# A nanobody against ThiS, mutation by mutation

The starting design is a nanobody modelled against ThiS, a sulfur carrier in thiamine biosynthesis, here from Flavobacteriaceae. All structures and outcomes below are computed predictions, and none comes from an assay.

Target sequence: MITVKVNDTSKTFSKETTIDRMIETLQIQSNGIAIAINNSIIKKSDWESHTLSENDNVLIIRSTQGG

Starting nanobody: QVQLVESGGGLVQPGGSLRLSCAASGSIGKFLMAGWYRQAPGEQRESVASMINDGKINYADSVKGRFTISRDNAKNTVALQMNSLKPEDTAVYYCHALYWRDGDGEEYWGQGTQVTVSS

This is the structural model for those sequences.
Amino acid sequence: MITVKVNDTSKTFSKETTIDRMIETLQIQSNGIAIAINNSIIKKSDWESHTLSENDNVLIIRSTQGG
Amino acid sequence: QVQLVESGGGLVQPGGSLRLSCAASGSIGKFLMAGWYRQAPGEQRESVASMINDGKINYADSVKGRFTISRDNAKNTVALQMNSLKPEDTAVYYCHALYWRDGDGEEYWGQGTQVTVSS
């Protein structure tokens, strides 16, 4: 198990969890969002291959506020 | 393309103040996030302050209470007000921003502005 922050909330995932699996597990609507890890963008084309690491700071940022 | 240009760096005495500004120009998408990083010689680049489009702001512990990040959405500028400056704040300061363009987030960096705090 690894621990990361997702929008300042600590979450745990299995080792080797990819971004797309994280999105699915958290039941996040993925249209219109950008994901930054440690303040760097991870492009949508890389979400299926980018694995989370212990203590990552994950930001899920909606392209439109509110909603 | 988006260009980020920093201004406002310079030499200042300990205890003094500087205001950095970062202007974004070009084919700007929707604002996602902006921030300031700094790098002193021989050190790794570190986050100083950041702001997300939902209004959340974060500061490095070393600058809390002394630095204030703000943004003018109409002009696509982000500023860093730096008060009570210390010699350890000496570094090149970089503007960093994320914009939503063409269905995804895009990351941009400025070229940096030198801040020197010395007697």
């Amino acid at each position: 198990m690894i621990t990361v922050k997702v929008n300042d909330t600590s979450k745990t995932f299995s080792k080797e969890t990819t971004i797309d699996r994280m999105i699915e597990t958290l039941q996040i609507q993925s249209n219109g969002i950008a994901i930054a890890i440690n303040n760097s963008i991870i492009k949508k084309s890389d979400w299926e291959s980018h694995t989370l690491s212990e203590n990552d700071n994950v930001l899920i940022i909606r392209s439109t506020q509110g909603g | 393309q988006v260009q980020l240009v920093e201004s406002g760096g310079g030499l200042v005495q300990p205890g003094g103040s500087l205001r950095l500004s970062c202007a974004a120009s070009g084919s700007i998408g929707k604002f996602l996030m902006a921030g300031w990083y700094r790098q002193a010689p021989g050190e790794q680049r570190e986050s100083v302050a950041s702001m997300i489009n939902d209004g959340k702001i974060n500061y490095a512990d070393s600058v809390k209470g002394r630095f204030t990040i703000s943004r003018d959405n109409a002009k696509n500028t982000v500023a860093l007000q730096m008060n009570s400056l210390k010699p350890e704040d000496t570094a090149v300061y970089y503007c960093h921003a994320l914009y939503w363009r063409d269905g995804d987030g895009e990351e941009y960096w400025g070229q940096g502005t030198q801040v020197t705090v010395s007697s």

Numbering runs sequentially along each chain, without an antibody scheme. Residues belong to the nanobody unless marked as the target's.

Leu32 and Met33 of CDR1 join Ile52 of CDR2 in covering a hydrophobic strand that carries target Leu59 and Ile61. Nearby, Asn53 hydrogen-bonds to the backbone of target Arg62. CDR3 lays Trp100 against target Gly32, Ile33, Ala34 and Ser63, then follows the target from Lys44 back to Asn39, making backbone hydrogen bonds and salt bridges. Each variant is built on the running best and compared with it.

## The CDR2 flank and the end of CDR3

Q: Are Lys56 to Arg, Asp104 to Val and Glu106 to Asp together likely to hurt the interaction?

A: Yes, they likely hurt it badly. Arg56 keeps the salt bridge to target Asp8, but Val104 and the shorter Asp106 both lose theirs to target Lys43. The backbone bonds from Gly103 and Gly105 to target Lys44 and Lys43 also go. A loosened CDR3 is the probable cause, though no single mutation can be blamed.

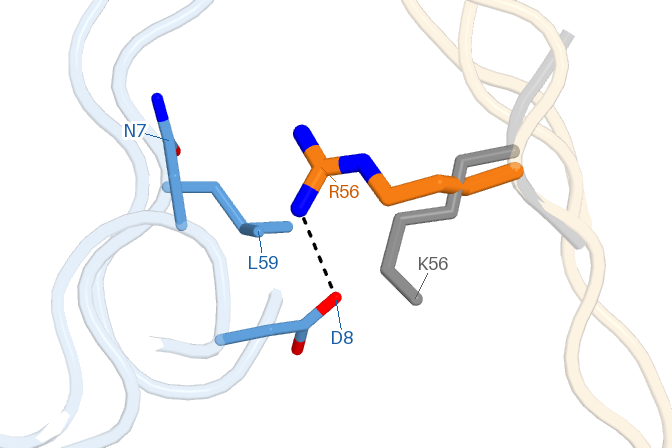
Lys56 to Arg near target Asn7, Asp8 and Leu59, with the old side chain gray, the new one orange and target residues blue. Each close-up shows one of several predicted models, with close polar atoms joined by dashes; the text follows the consensus of the predictions, so the two can differ.

Q: Would Asp54 to Ser disrupt binding?

A: Yes, predicted binding is weaker. Asp54 only grazes target Gln65, and serine makes no lasting contact. Ile52 also slips off target Leu59, so the aspartate may help by shaping CDR2.

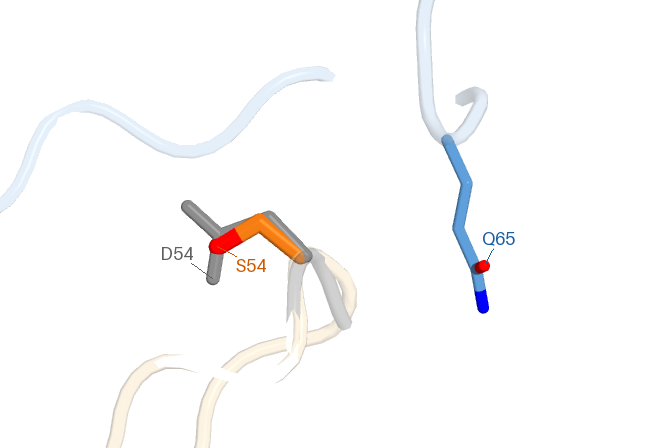
Asp54 to Ser beside target Gln65.

Q: What is the expected effect of Glu107 to Tyr?

A: It is expected to diminish binding sharply. Glu107, late in CDR3, lies against target Ser40 and Ile41 and hydrogen-bonds to the Ile41 backbone. With tyrosine, no reliable binding arrangement emerges. A rigid ring probably cannot stand in for a slender, flexible chain with a polar tip.

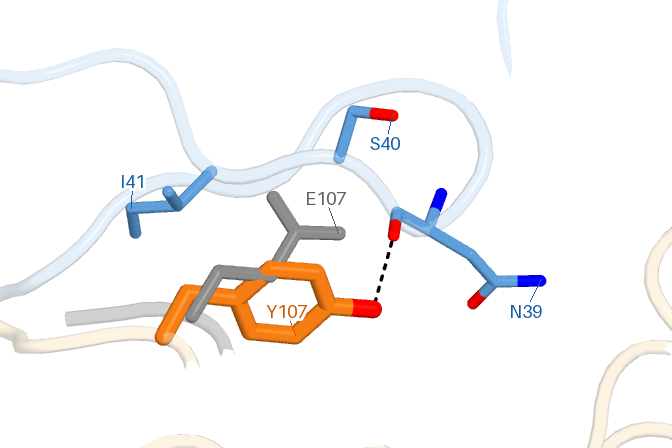
Glu107 to Tyr near target Asn39, Ser40 and Ile41.

Q: What's the binding outcome of Lys30 to Leu, Asn53 to Thr and Glu107 to Val?

A: A large predicted reduction, with the nanobody's placement left uncertain. Lys30 in CDR1 only brushes target Ser63 and Thr64, whereas Asn53 and Glu107 both bond to the target backbone. Threonine has less reach and valine has no polar group, so either could be responsible.

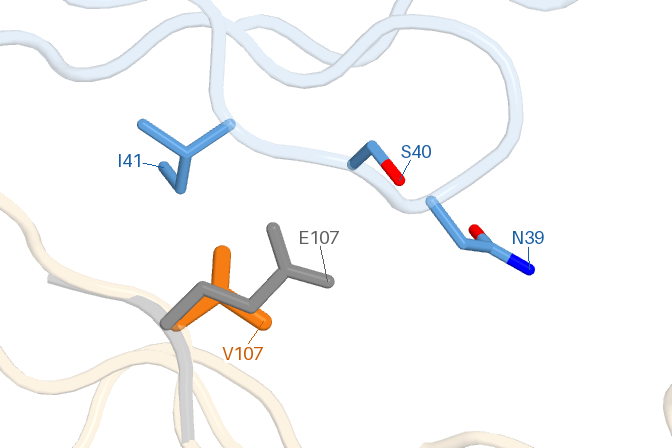
Glu107 to Val, overlaid on the earlier design's pose, near target Asn39, Ser40 and Ile41.

Q: If you tried Asp54 to Gly, what would you anticipate?

A: A decline in predicted binding. The light touch on target Gln65 disappears, and neighboring Asn53 loses its bond to the backbone of target Arg62. Serine and glycine each disturb a nearby contact, which suggests that Asp54 supports the loop.

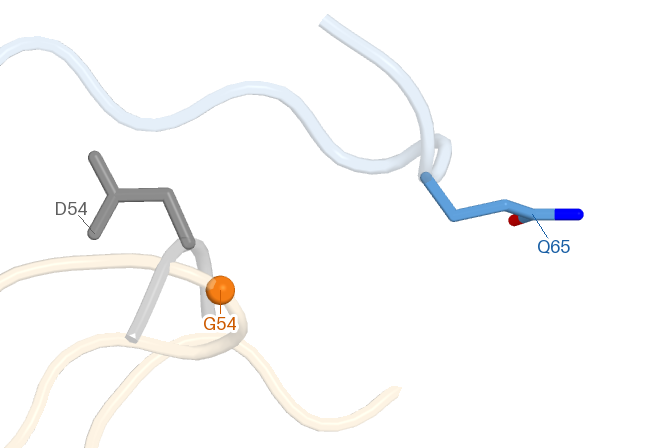
Asp54 to Gly beside target Gln65.

## Around Asn53 and the middle of CDR3

Q: Verdict on Asn53 to Ser, Trp100 to Asp and Glu106 to Asp?

A: Strongly detrimental in the prediction, which yields no dependable complex. A small, charged residue replaces the broad ring lying on target Gly32, Ile33 and Ala34. The side chains reaching the target's Arg62 backbone and Lys43 are shortened too, so several losses may add up.

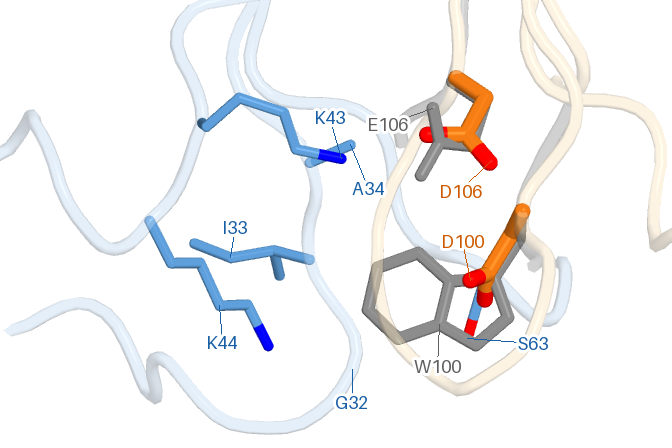
Trp100 to Asp and Glu106 to Asp, overlaid on the earlier design's pose, near target Gly32, Ile33, Ala34, Lys43, Lys44 and Ser63.

Q: Is Lys56 to Arg with Gly105 to Ile likely to hurt the interaction?

A: Yes, it likely does severe harm, and the nanobody finds no convincing position. Arginine keeps the positive charge that pairs with target Asp8. Gly105 bonds to target Lys43 through its backbone, and branched isoleucine may crowd or distort that stretch. It is the likelier culprit, but neither mutation is tested alone.

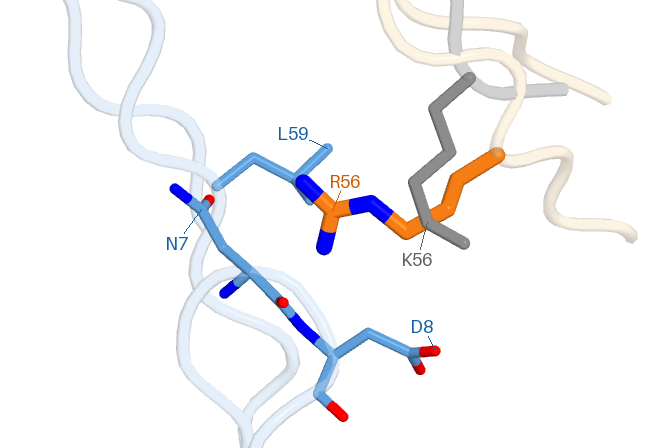
Lys56 to Arg near target Asn7, Asp8 and Leu59.

Q: Would Ile52 to Leu, Trp100 to Ile and Asp104 to Ile disrupt binding?

A: Yes, predicted binding is badly disrupted, and how the chains meet is unresolved. Leucine is a conservative change beside target Leu59 and Ile61. The others remove the aromatic ring at 100 and the carboxylate that engages target Lys43 and Lys44, which seem the costlier losses.

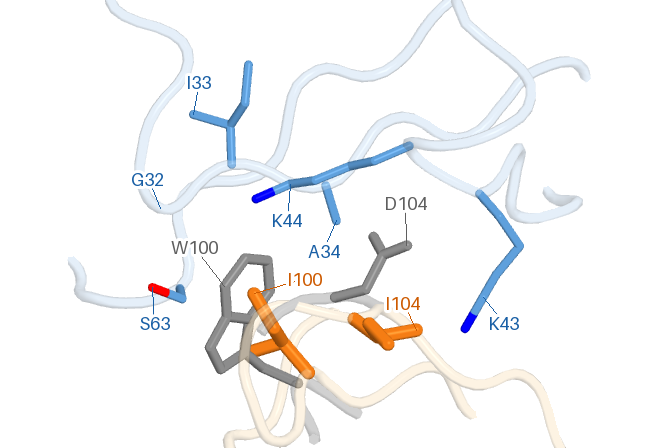
Trp100 to Ile and Asp104 to Ile, overlaid on the earlier design's pose, near target Gly32, Ile33, Ala34, Lys43, Lys44 and Ser63.

Q: In short, what should Asn53 to Tyr do to binding?

A: It is expected to diminish binding greatly, leaving no trustworthy placement. Asparagine's compact amide bonds to the backbone of target Arg62 while resting against target Gln65. Tyrosine can hydrogen-bond too, but its hydroxyl probably sits too far out to do the same job.

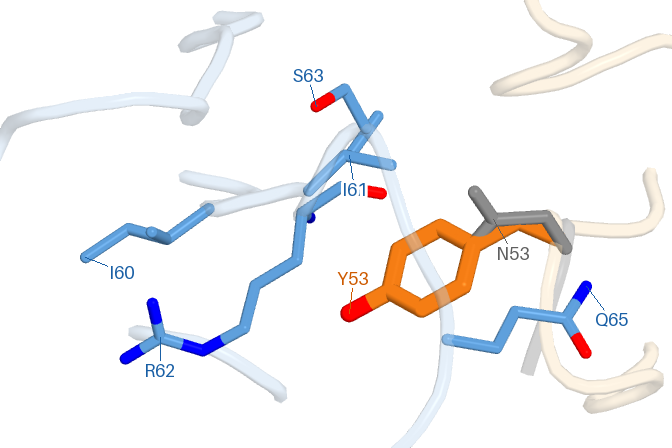
Asn53 to Tyr, overlaid on the earlier design's pose, near target Ile61, Arg62, Ser63 and Gln65.

Q: What's the binding outcome of Trp100 to Tyr?

A: A predicted improvement, and this variant becomes the running best. Tyrosine keeps the packing on target Gly32, Ile33 and Ser63 and adds a hydrogen bond to target Lys44. It gives up target Ala34, and Lys56 stops packing on target Asp8. A ring with a polar tip seems to suit this patch, where a lysine borders nonpolar surface.

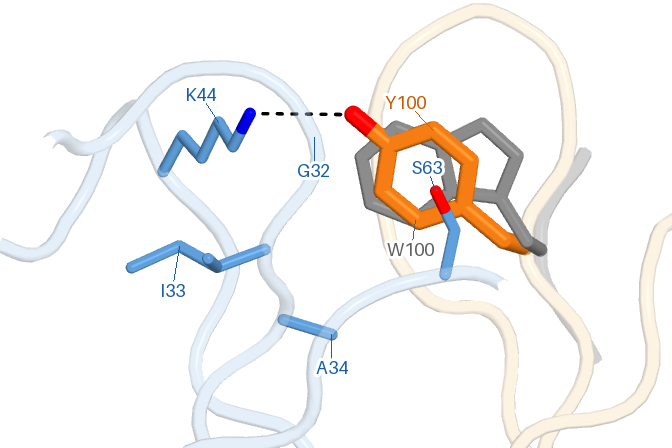
Trp100 to Tyr among target Gly32, Ile33, Ala34, Lys44 and Ser63.

Q: What would you anticipate from Gly103 to Leu?

A: A steep predicted decline, with no settled binding mode. Gly103, in the middle of CDR3, bonds to target Lys44 through its backbone. Glycine allows bends that other residues resist, so leucine may deform the loop or simply lack room.

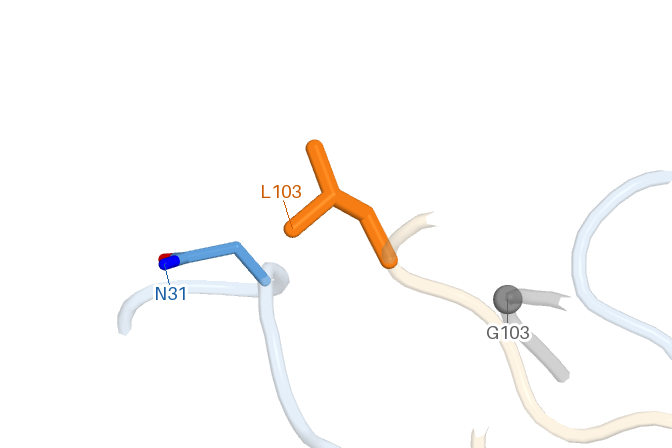
Gly103 to Leu near target Asn31.

## The hydrophobic face and its rim

Q: Verdict on Ile52 to Met, Leu98 to Phe and Glu107 to Ile?

A: Predicted to be highly detrimental, with no credible docking. Ile52 rests on target Leu59, and both Leu98 and Glu107 rest on target Ile41. Phenylalanine may overfill that space, while isoleucine cannot make glutamate's hydrogen bond. Their separate effects are unknown.

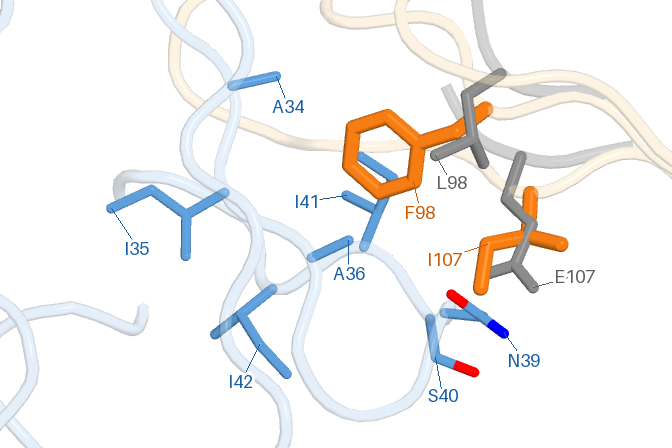
Glu107 to Ile and Leu98 to Phe, overlaid on the earlier design's pose, near target Ala34, Ala36, Asn39, Ser40 and Ile41.

Q: Are Met33 to Phe and Gly105 to Pro likely to hurt the interaction?

A: Yes, they likely hurt it a great deal, and the nanobody shifts on the target. Met33 touches target Asn39, Leu59 and Ile61, whereas Phe33 meets target Ile41 and Ile61. Pro105 loses the backbone bond to target Lys43 and lands on target Ile33 and Ala34. The new packing apparently does not make up for the displaced loop.

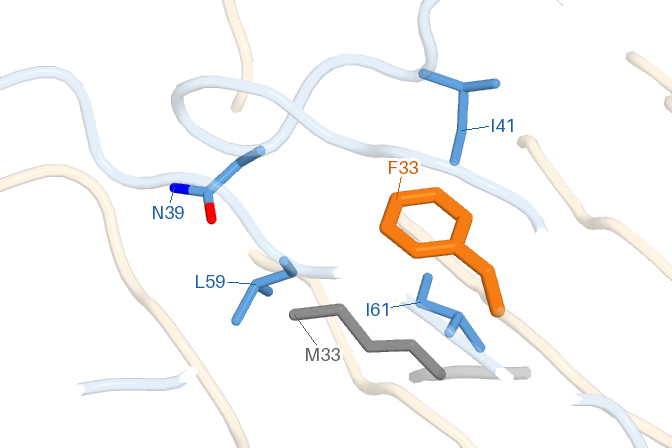
Met33 to Phe among target Asn39, Ile41, Leu59 and Ile61.

Q: Would Ile52 to Val disrupt binding?

A: No, predicted binding looks about the same, and the running best keeps isoleucine. The shorter valine leaves target Leu59 and only skims target Ile61, while Lys56 regains its packing on target Asp8. These small changes may cancel out.

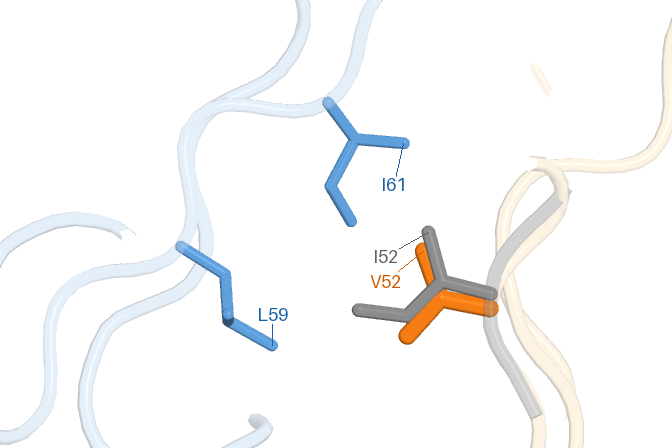
Ile52 to Val beside target Leu59 and Ile61.

Q: What is the expected effect of Ile52 to Leu with Glu106 to Trp?

A: The pair is expected to enhance binding, and both mutations join the running best. Leu52 reaches target Ile61 as well as Leu59. Trp106 trades the salt bridge to target Lys43 for packing against it, plausibly along the lysine's hydrocarbon stem. Either mutation could supply the gain.

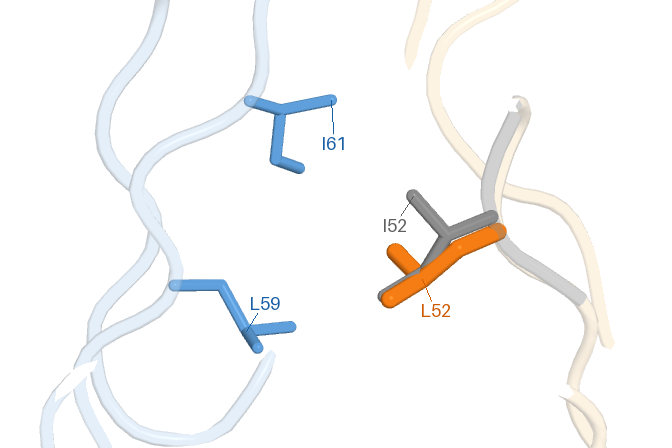
Ile52 to Leu beside target Leu59 and Ile61.

Q: What's the binding outcome of Lys30 to Arg, Leu98 to Ala and Glu107 to Gln?

A: A predicted improvement, so all three are carried forward. Gln107 keeps glutamate's hydrogen bonds to target Ser40 and the Ile41 backbone, so the charge appears dispensable. Ala98 still touches target Ile41, while Arg30 lies more loosely than lysine against target Ser63 and Thr64. Leu32 gains target Ala34, but Leu52 loses target Ile61, and Tyr37 and His96 lose hydrogen bonds to target Asn39. The contacts do not clearly explain the gain.

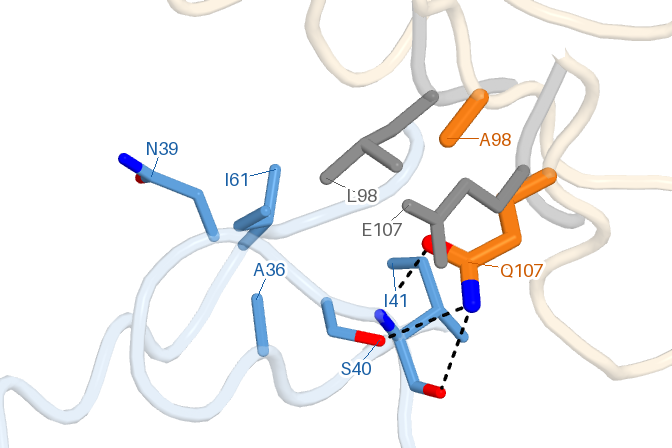
Glu107 to Gln and Leu98 to Ala near target Ala36, Asn39, Ser40, Ile41 and Ile61.

Q: If you tried Met33 to Pro, Gly103 to Asp and Asp104 to Tyr, what would you anticipate?

A: A large predicted decline, with no well-defined complex. Proline constrains CDR1 where Met33 now rests on target Asn39. The other mutations replace the glycine and aspartate that hold target Lys43 and Lys44. Moving the negative charge along by one position does not appear to preserve that grip, though the proline could also be at fault.

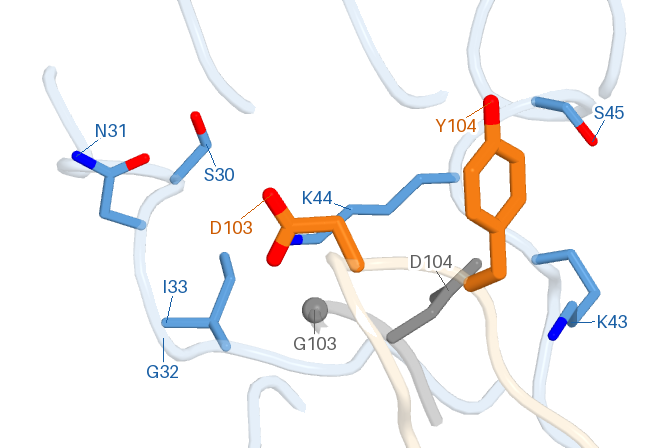
Asp104 to Tyr and Gly103 to Asp, overlaid on the earlier design's pose, near target Asn31, Gly32, Ile33, Lys43 and Lys44.

## What ThiS wants from a binder

The best design overall carries Lys30 to Arg, Ile52 to Leu, Leu98 to Ala, Trp100 to Tyr, Glu106 to Trp and Glu107 to Gln. Its interface is confidently modelled, and its predicted binding is far better than the starting design's.

Final nanobody: QVQLVESGGGLVQPGGSLRLSCAASGSIGRFLMAGWYRQAPGEQRESVASMLNDGKINYADSVKGRFTISRDNAKNTVALQMNSLKPEDTAVYYCHAAYYRDGDGWQYWGQGTQVTVSS

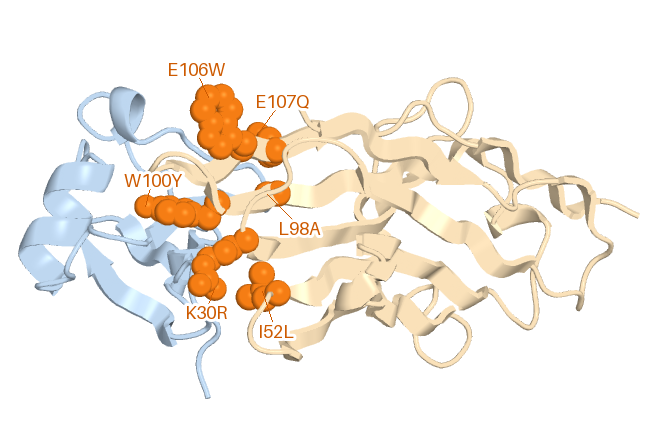
The final complex, with the target pale blue, the nanobody pale orange and side chains that differ from the start as orange spheres.

The predictions favor a CDR3 that follows the target closely from Ser40 to Lys44. Tyr100 supplies an aromatic ring with a hydrogen-bonding tip. Gly103, Asp104 and Gly105 hold target Lys43 and Lys44 through backbone bonds and a salt bridge, and tryptophan can pack beside them at 106. Position 107 suits a long, polar side chain such as glutamine or glutamate, and alanine suffices at 98.

On the other flank, the predictions favor aliphatic residues at 32 and 52 over target Ile61 and Leu59, with Met33 alongside. They also favor Asn53 against the backbone of target Arg62, with Asp54 kept next to it despite its slight contact.

The clearest things to avoid, each tested alone, are tyrosine at 53 or 107, leucine at 103, and serine or glycine at 54. Combined mutations also argue, less directly, against losing the ring at 100, the acid at 104 or the glycine at 105, and against branched hydrophobic residues at 107.